# Mutations in a minibinder against Cagg_3200

The target was the nucleoid-associated protein Cagg_3200 from Chloroflexus aggregans.

Target sequence: MNQRQLMQMAQQMQRQMQKVQEELAATIVEGTAGGGAIVVKMNGHREVQSITISPEVVDPNDVDMLQDLLLVAINDASRKAQQLAEERMQPLTGGLKGLF

Starting binder sequence: SKFDRLADKLIDLYKRLLKAVKQITEETAEEKYEEQLRLIDQMLETVDQLLEINRKEFKDPDIKTALKIIKSYVLALKDYVQTELAKHRRRMNQ

Backbone model:
Amino acid sequence: MNQRQLMQMAQQMQRQMQKVQEELAATIVEGTAGGGAIVVKMNGHREVQSITISPEVVDPNDVDMLQDLLLVAINDASRKAQQLAEERMQPLTGGLKGLF
Amino acid sequence: SKFDRLADKLIDLYKRLLKAVKQITEETAEEKYEEQLRLIDQMLETVDQLLEINRKEFKDPDIKTALKIIKSYVLALKDYVQTELAKHRRRMNQ
Repeated sequence: MNQRQLMQMAQQMQRQMQKVQEELAATIVEGTAGGGAIVVKMNGHREVQSITISPEVVDPNDVDMLQDLLLVAINDASRKAQQLAEERMQPLTGGLKGLF
Repeated sequence: SKFDRLADKLIDLYKRLLKAVKQITEETAEEKYEEQLRLIDQMLETVDQLLEINRKEFKDPDIKTALKIIKSYVLALKDYVQTELAKHRRRMNQ
């Protein structure tokens, strides 16, 4: 009886951890720079999904500006992804309703 | 058996932790986060005792796997609660 309940508890916990990881992988946050000229999309695991760059900020004679804007957008996306991960840990209080 | 008593203790600690999580208000948050951390530490101690008993007596790989999953989950909860307590303390200092 107690061993069975312990195993069911572990299964429930594993499913909840997997659900959080899947939700983080599937949820997109956006970092921006230059008033939206650069948009970086990142998931909750901080994996970059896409980068959009407006041609208006692409100047071969001023690559430093493009690099600076990219750094801002990437760091903005990364900060938001970290916040998302912290918020999604909150649902780990899942129910053991069928066990107890 | 000692294993059964500790398994019952672990399950009871988890039920109490879930209740403590649901009872948080902004005014009582620090006390409730501290209660959660105390329950979490007792759960971790209990899991380690169960792992040791299994290692010495039963050597059951399914029990070992289940206990490691529980430990990983409880460690994740510890990190979350510690972070939330730190955030709460910063808000109260403003």

All structures and outcomes described here were computed, and none was measured in an experiment.

1. The first candidate had methionine in place of Glu84, a residue in the binder's third helix with no steady target contact. The mutation was predicted to be beneficial, and this candidate became the running best. Met84 packed against target Glu86, although binder Leu77 lost contact with target Leu92. The gain may have come from the new packing, from removing a negative charge near Glu86, or both.

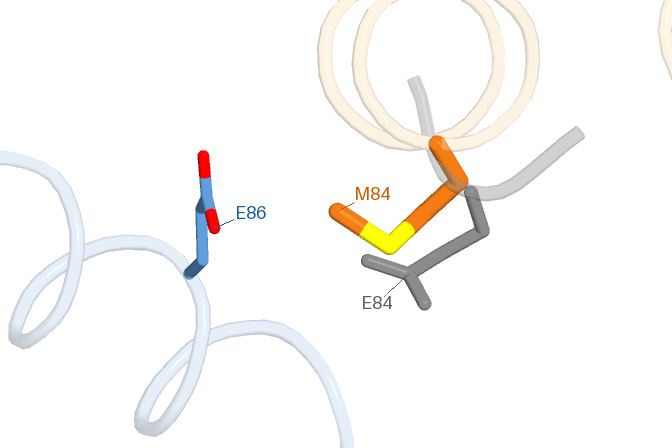
Methionine (orange) in place of binder Glu84 (gray), with target Glu86 (blue). Dashes in these pictures mark polar contacts in a single prediction; some don't hold up in repeat predictions, and the text doesn't count them.

2. With Met84 carried forward, this candidate put glutamine in place of Asp62 and phenylalanine in place of Ile69, both in helix 3. Asp62 had grazed target Met7, while Ile69 had rested against target Ala10 and Gln14. Predicted affinity was much lower, and both mutations were dropped. Gln62 remained peripheral, but Phe69 met target Met13, Gln14 and Met17 and no longer Ala10. The ring may have fitted poorly there, though neither mutation was tested alone.

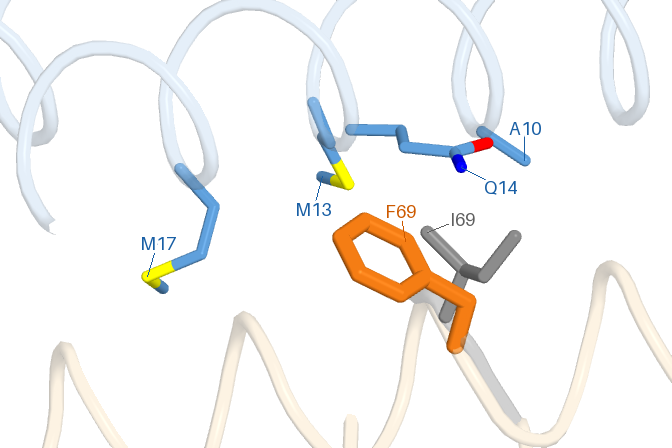
Phenylalanine in place of binder Ile69, with target Ala10, Met13, Gln14 and Met17.

3. Helix 1 received isoleucine in place of Phe3, which had touched target Leu6, and valine in place of Leu18, which had touched target Gly95. The pair was predicted to be neutral and was not kept. Val18 still reached Gly95, whereas Ile3 had no stable partner on the target, suggesting that the Phe3 contact contributed little.

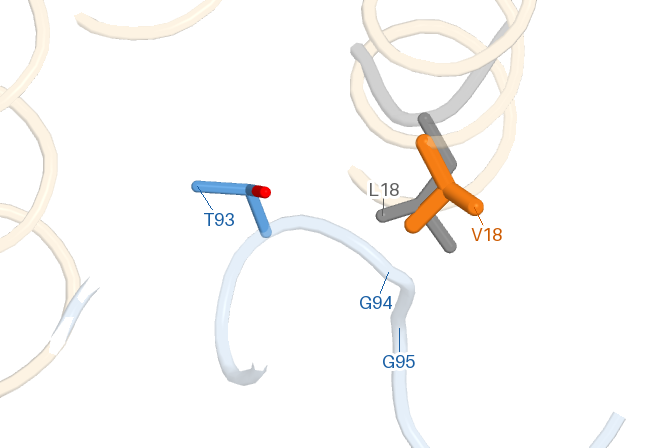
Valine in place of binder Leu18, with target Thr93, Gly94 and Gly95.

4. Leucine went in place of Ala76, a helix 3 residue that scarcely reached target Met17 and Met89. Predicted affinity was about the same, so the running best stood. Leu76 packed against both methionines, and binder Ser72 and Leu77 also gained target contacts. The contacts did not explain why this extra packing brought no benefit.

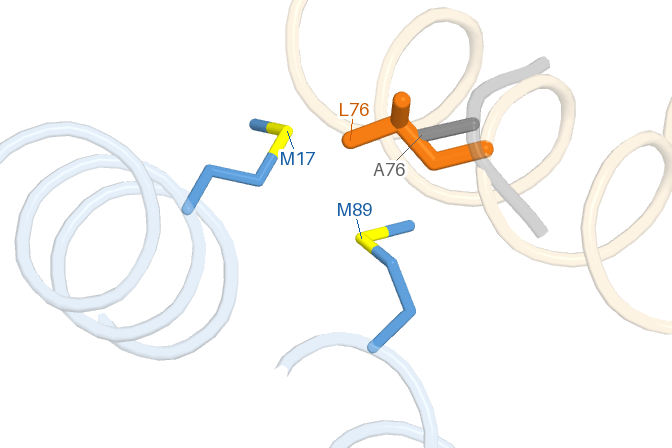
Leucine in place of binder Ala76, with target Met17 and Met89.

5. This candidate had glycine in place of Asp8, which had hydrogen-bonded from helix 1 to target Asn2. The mutation was predicted to be neutral and was set aside. Gly8 only brushed Asn2, but binder Asp4 formed new hydrogen bonds to that residue, which may have compensated.

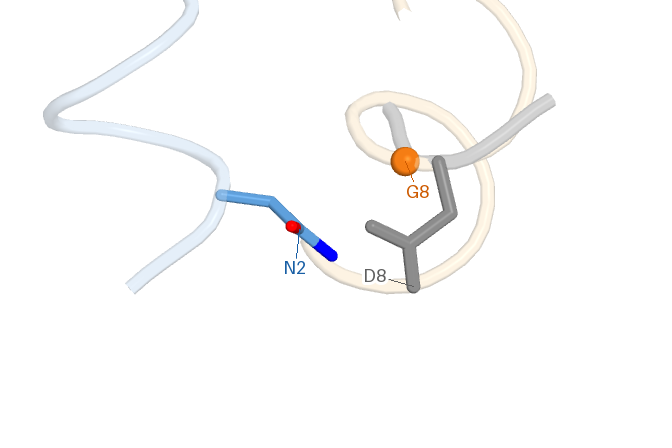
Glycine in place of binder Asp8, with target Asn2.

6. Proline in place of Asp4, in helix 1, was paired with glutamine in place of Met84. The backbone of Asp4 had hydrogen-bonded to target Asn2, and Met84 had lain against target Glu86. The pair was predicted to be deleterious and was discarded. Pro4 kept the backbone bond, while Gln84 made no lasting target contact. This was consistent with useful packing by Met84, although the proline could also have carried a cost.

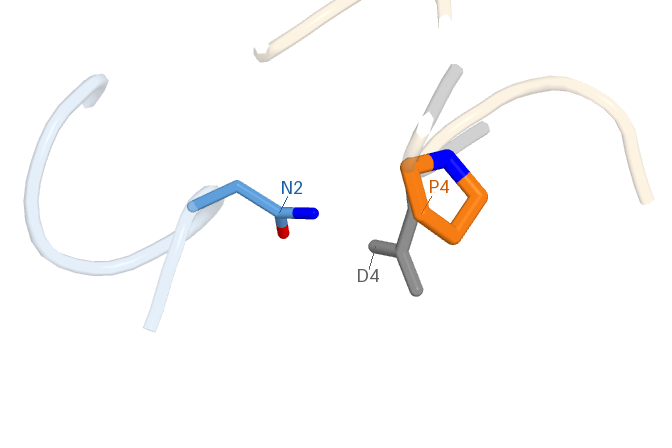
Proline in place of binder Asp4, with target Asn2.

7. Helix 3 took phenylalanine in place of both Ala66 and Tyr73. Ala66 had touched target Met7, and Tyr73 had packed against target Met13 and Leu92 while hydrogen-bonding to Gln16. Predicted affinity was lower, and neither mutation was kept. Phe66 added a contact with target Ala10 and Phe73 one with target Met17, but the bond to Gln16 disappeared with the hydroxyl. That loss was a plausible cause, though it was not isolated.

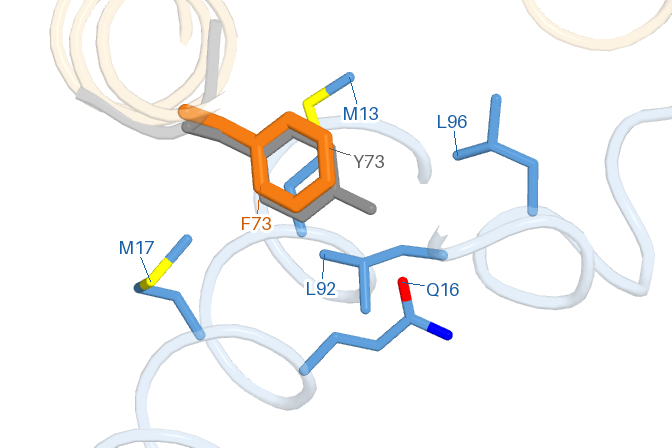
Phenylalanine in place of binder Tyr73, with target Met13, Gln16, Met17 and Leu92.

8. Next came tyrosine in place of Ile70, which had sat in helix 3 against target Ala10 and Met13. The mutation was predicted to be strongly deleterious, so Ile70 stayed. Tyr70 contacted target Met9 and Met13 but not Ala10. The space beside that alanine probably suited a compact aliphatic side chain better than a long ring with a polar tip.

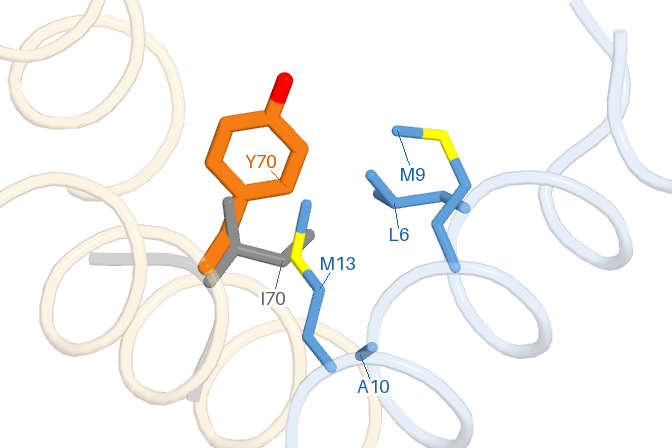
Tyrosine in place of binder Ile70, with target Leu6, Met9, Ala10 and Met13.

9. Tryptophan was put in place of Tyr14, a helix 1 residue nestled among target Met9, Met13, Leu96 and Phe100. Predicted affinity was lower than for the running best, which was retained. Trp14 kept the first three partners but lost Phe100, and binder Leu18 came away from target Gly95. The larger ring may have disturbed the fit in this hydrophobic cluster.

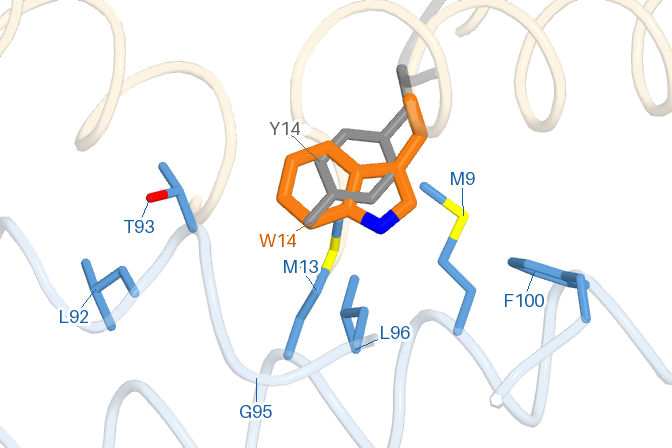
Tryptophan in place of binder Tyr14, with target Met9, Met13, Leu96 and Phe100.

10. This candidate combined methionine in place of Tyr14 with threonine in place of Ala66. Tyr14 had occupied that same cluster, and Ala66 had touched target Met7. The combination was predicted to be deleterious and was dropped. Met14 kept all four partners and Thr66 added target Leu6, but binder Tyr73 lost its hydrogen bond to target Gln16. A flexible chain at position 14 may have supported its surroundings less well than the ring, although the threonine's share was unknown.

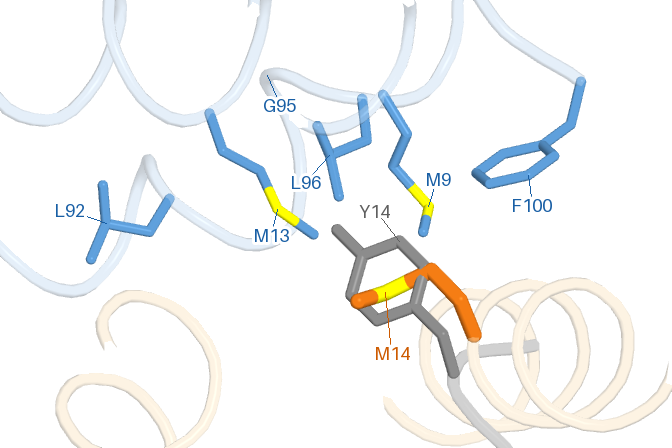
Methionine in place of binder Tyr14, with target Met9, Met13, Leu96 and Phe100.

11. In helix 2, methionine went in place of Leu50, which had made only glancing contact with target Leu6. Predicted affinity was essentially unchanged, and Leu50 remained. Met50 packed against Leu6, as did binder Leu67 and Ile70, while binder Ala7 lost that contact. Rearranging the packing in this way apparently offered no net advantage.

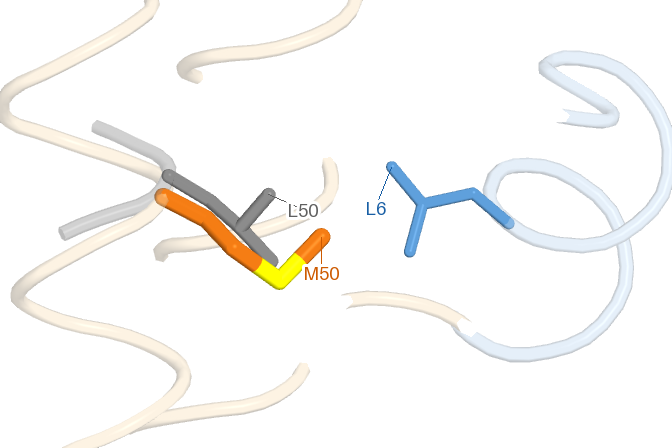
Methionine in place of binder Leu50, with target Leu6.

12. Histidine was tried in place of Phe3, the helix 1 residue resting on target Leu6. The mutation was predicted to be neutral and was not carried forward. His3 lay against target Gln3 instead. Together with candidate 3, this suggested that the interface depended little on position 3.

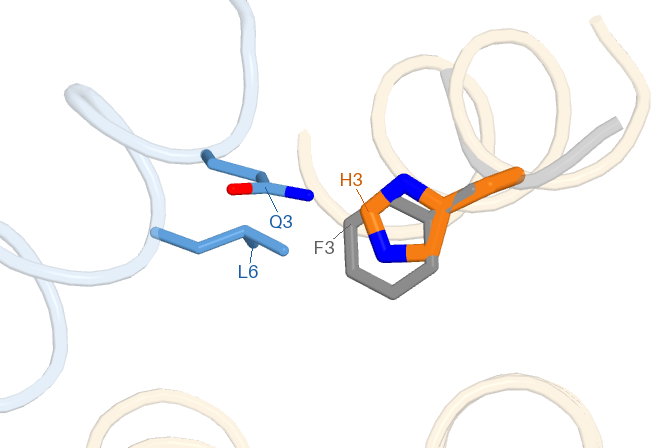
Histidine in place of binder Phe3, with target Gln3 and Leu6.

13. Helix 3 received tryptophan in place of Ala66 and asparagine in place of Thr83, whose target partners had been Met7 and Glu86, respectively. Predicted affinity stayed about level, leaving the running best as it was. Trp66 spread over target Gln3, Met7 and Ala10, while Asn83 only skimmed target Gln82 and Glu86. Opposing effects could have cancelled, but position 66 seemed to have room for a ring, pointing toward Phe73 as the liability in candidate 7.

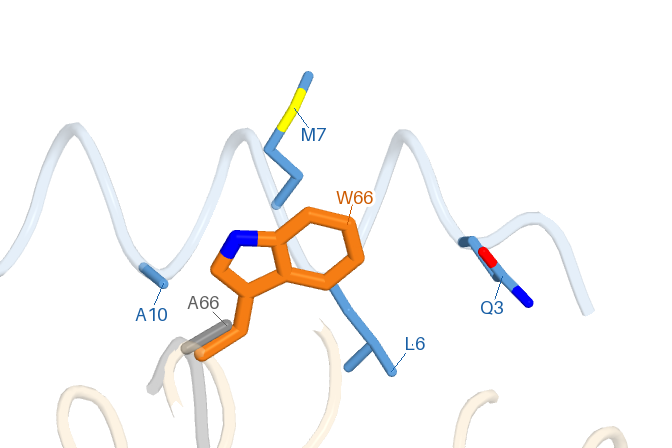
Tryptophan in place of binder Ala66, with target Gln3, Leu6, Met7 and Ala10.

14. Aspartate in place of Tyr14 was combined with phenylalanine in place of Tyr73. Both tyrosines had touched target Met13, with Tyr14 also meeting target Met9, Leu96 and Phe100, and Tyr73 target Leu92 and Gln16. The pair was predicted to be deleterious and was rejected. Asp14 retained only Met9 and Leu96, while Phe73 gained hydrophobic contacts but could not hydrogen-bond to Gln16. A charge among nonpolar residues and the missing bond may both have contributed.

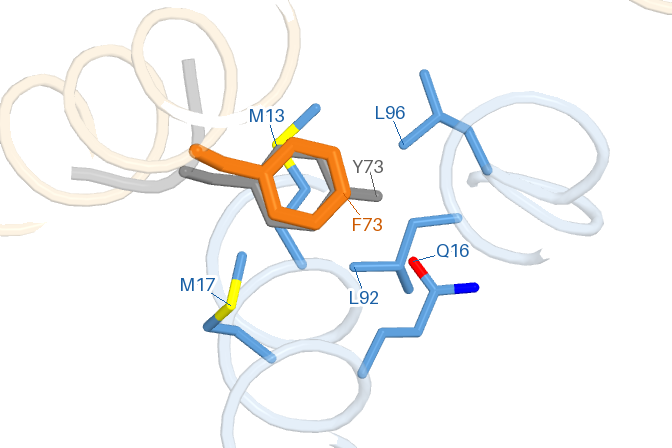
Phenylalanine in place of binder Tyr73, with target Met13, Gln16, Met17, Leu92 and Leu96.

15. This candidate had glycine in place of Tyr73 and methionine in place of Tyr80, both in helix 3. Tyr73 had engaged target Met13, Gln16 and Leu92, and Tyr80 had covered target Met89, Gln90 and Thr93. Predicted affinity was far lower, so both tyrosines stayed. Gly73 hardly reached Met13, Met80 met target Met89, Leu92 and Thr93, and the binder shifted on the target. Removing the whole side chain at position 73 probably took away an anchor, though Met80 may have added to the loss.

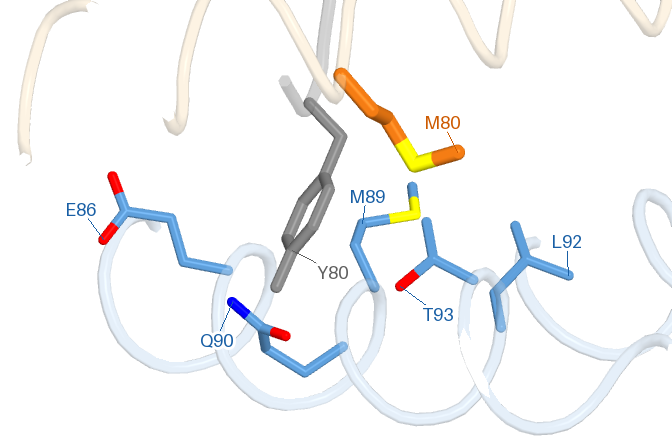
Methionine in place of binder Tyr80, with target Met89, Gln90, Leu92 and Thr93.

16. Valine went in place of Ile11, which had packed from helix 1 against target Gln5 and Phe100. The mutation was predicted to be deleterious and was not kept. Val11 held on to Phe100 but exchanged Gln5 for target Met1. Isoleucine's one extra carbon may have been needed to fill the space beside Gln5.

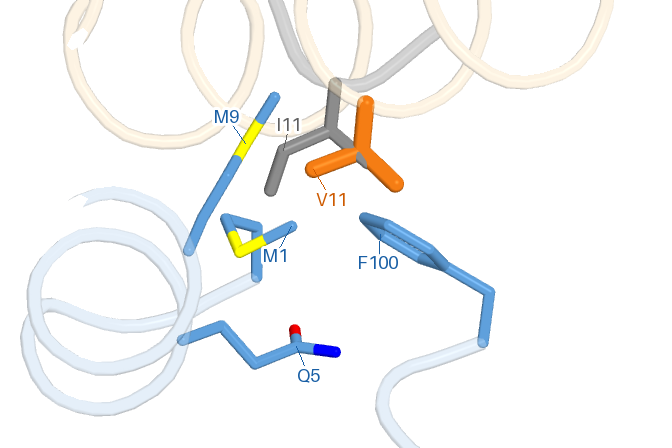
Valine in place of binder Ile11, with target Met1, Gln5, Met9 and Phe100.

17. Methionine in place of Tyr14 was then tested alone, at the site bordered by target Met9, Met13, Leu96 and Phe100. Predicted affinity was lower, and Tyr14 was retained. Met14 lacked the Leu96 contact, and binder Tyr73 again lost its hydrogen bond to target Gln16. Met14 could therefore have accounted for candidate 10, and the variants together suggested that the site favored tyrosine's size and shape over hydrophobicity alone.

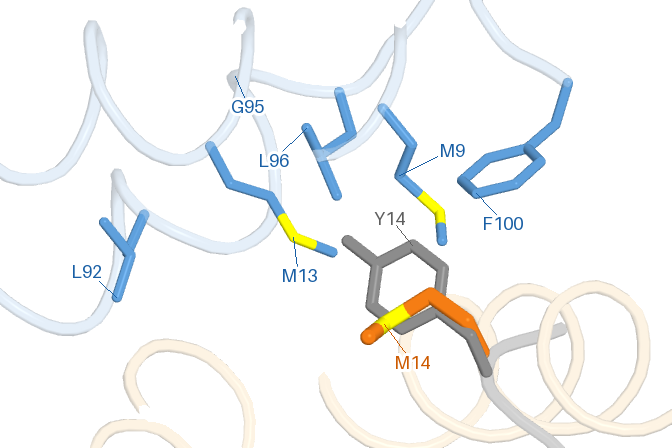
Methionine in place of binder Tyr14, with target Met9, Met13, Leu96 and Phe100.

18. Helix 1 took leucine in place of Ala7, which had touched target Leu6, and glycine in place of Val21, which had touched target Thr93. Predicted affinity was higher, and this candidate became the running best. Leu7 packed against target Asn2 and Leu6, while Gly21 only grazed target Thr93, Gly94 and Gly95. Binder Lys22 gained a backbone-to-backbone hydrogen bond with Gly94, and binder Leu10 and Leu18 reached target Met9 and Thr93, respectively, although some other helix 1 contacts were lost. Leucine may have filled a gap, and glycine may have let the target loop approach, but neither could be credited separately.

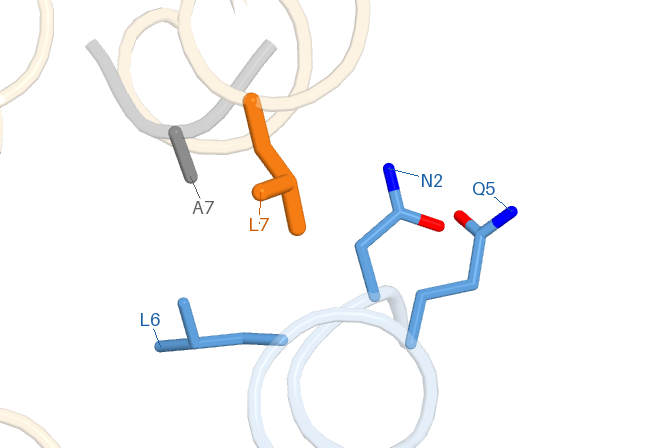
Leucine in place of binder Ala7, with target Asn2, Gln5 and Leu6.

Candidate 18 was the best design overall, carrying leucine in place of Ala7, glycine in place of Val21 and methionine in place of Glu84. Its predicted affinity was much higher than that of the starting binder, and its interface was modelled with confidence.

Final binder sequence: SKFDRLLDKLIDLYKRLLKAGKQITEETAEEKYEEQLRLIDQMLETVDQLLEINRKEFKDPDIKTALKIIKSYVLALKDYVQTMLAKHRRRMNQ

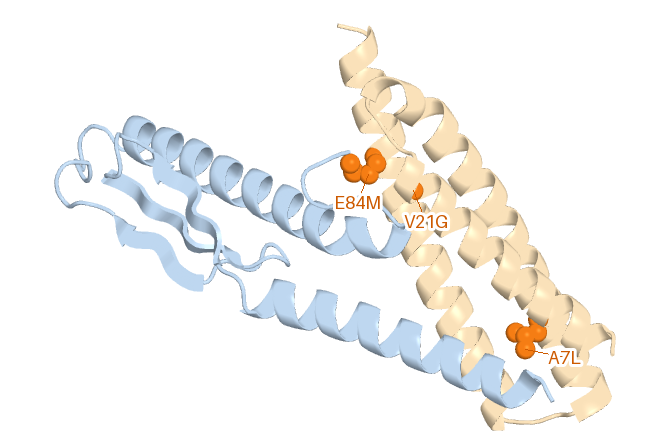
The whole final complex, with the target pale blue, the binder pale orange and the side chains that differ from the start as orange spheres.

Against this target, the predictions favored a largely hydrophobic face on binder helices 1 and 3, fitted to a methionine-rich surface. At its center, they favored tyrosine at position 14, against target Met9 and Met13, and isoleucine at positions 11 and 70, against target Gln5 and Ala10, respectively. Paired mutations gave less direct support for isoleucine at 69 and for tyrosine at 73, whose ring packed against the target while it hydrogen-bonded to target Gln16. Binder Tyr80 lay across target Met89 and its neighbors, but its own contribution was not isolated.

Toward the edges, the predictions favored methionine at binder position 84 beside target Glu86, which also formed a salt bridge with binder Lys87. They likewise favored leucine at 7, near target Leu6, together with glycine at 21, near the target's Gly94 loop. Binder positions 3, 8, 50 and 76, and probably 66, tolerated change, but added contacts there did not raise predicted affinity. The changes to avoid were tyrosine at 70, a shorter side chain at 11, and a larger or more flexible one at 14. Judging from paired mutations, a charge at 14, a bulky ring at 69 and loss of the hydroxyl or ring at 73 were probably also disfavored.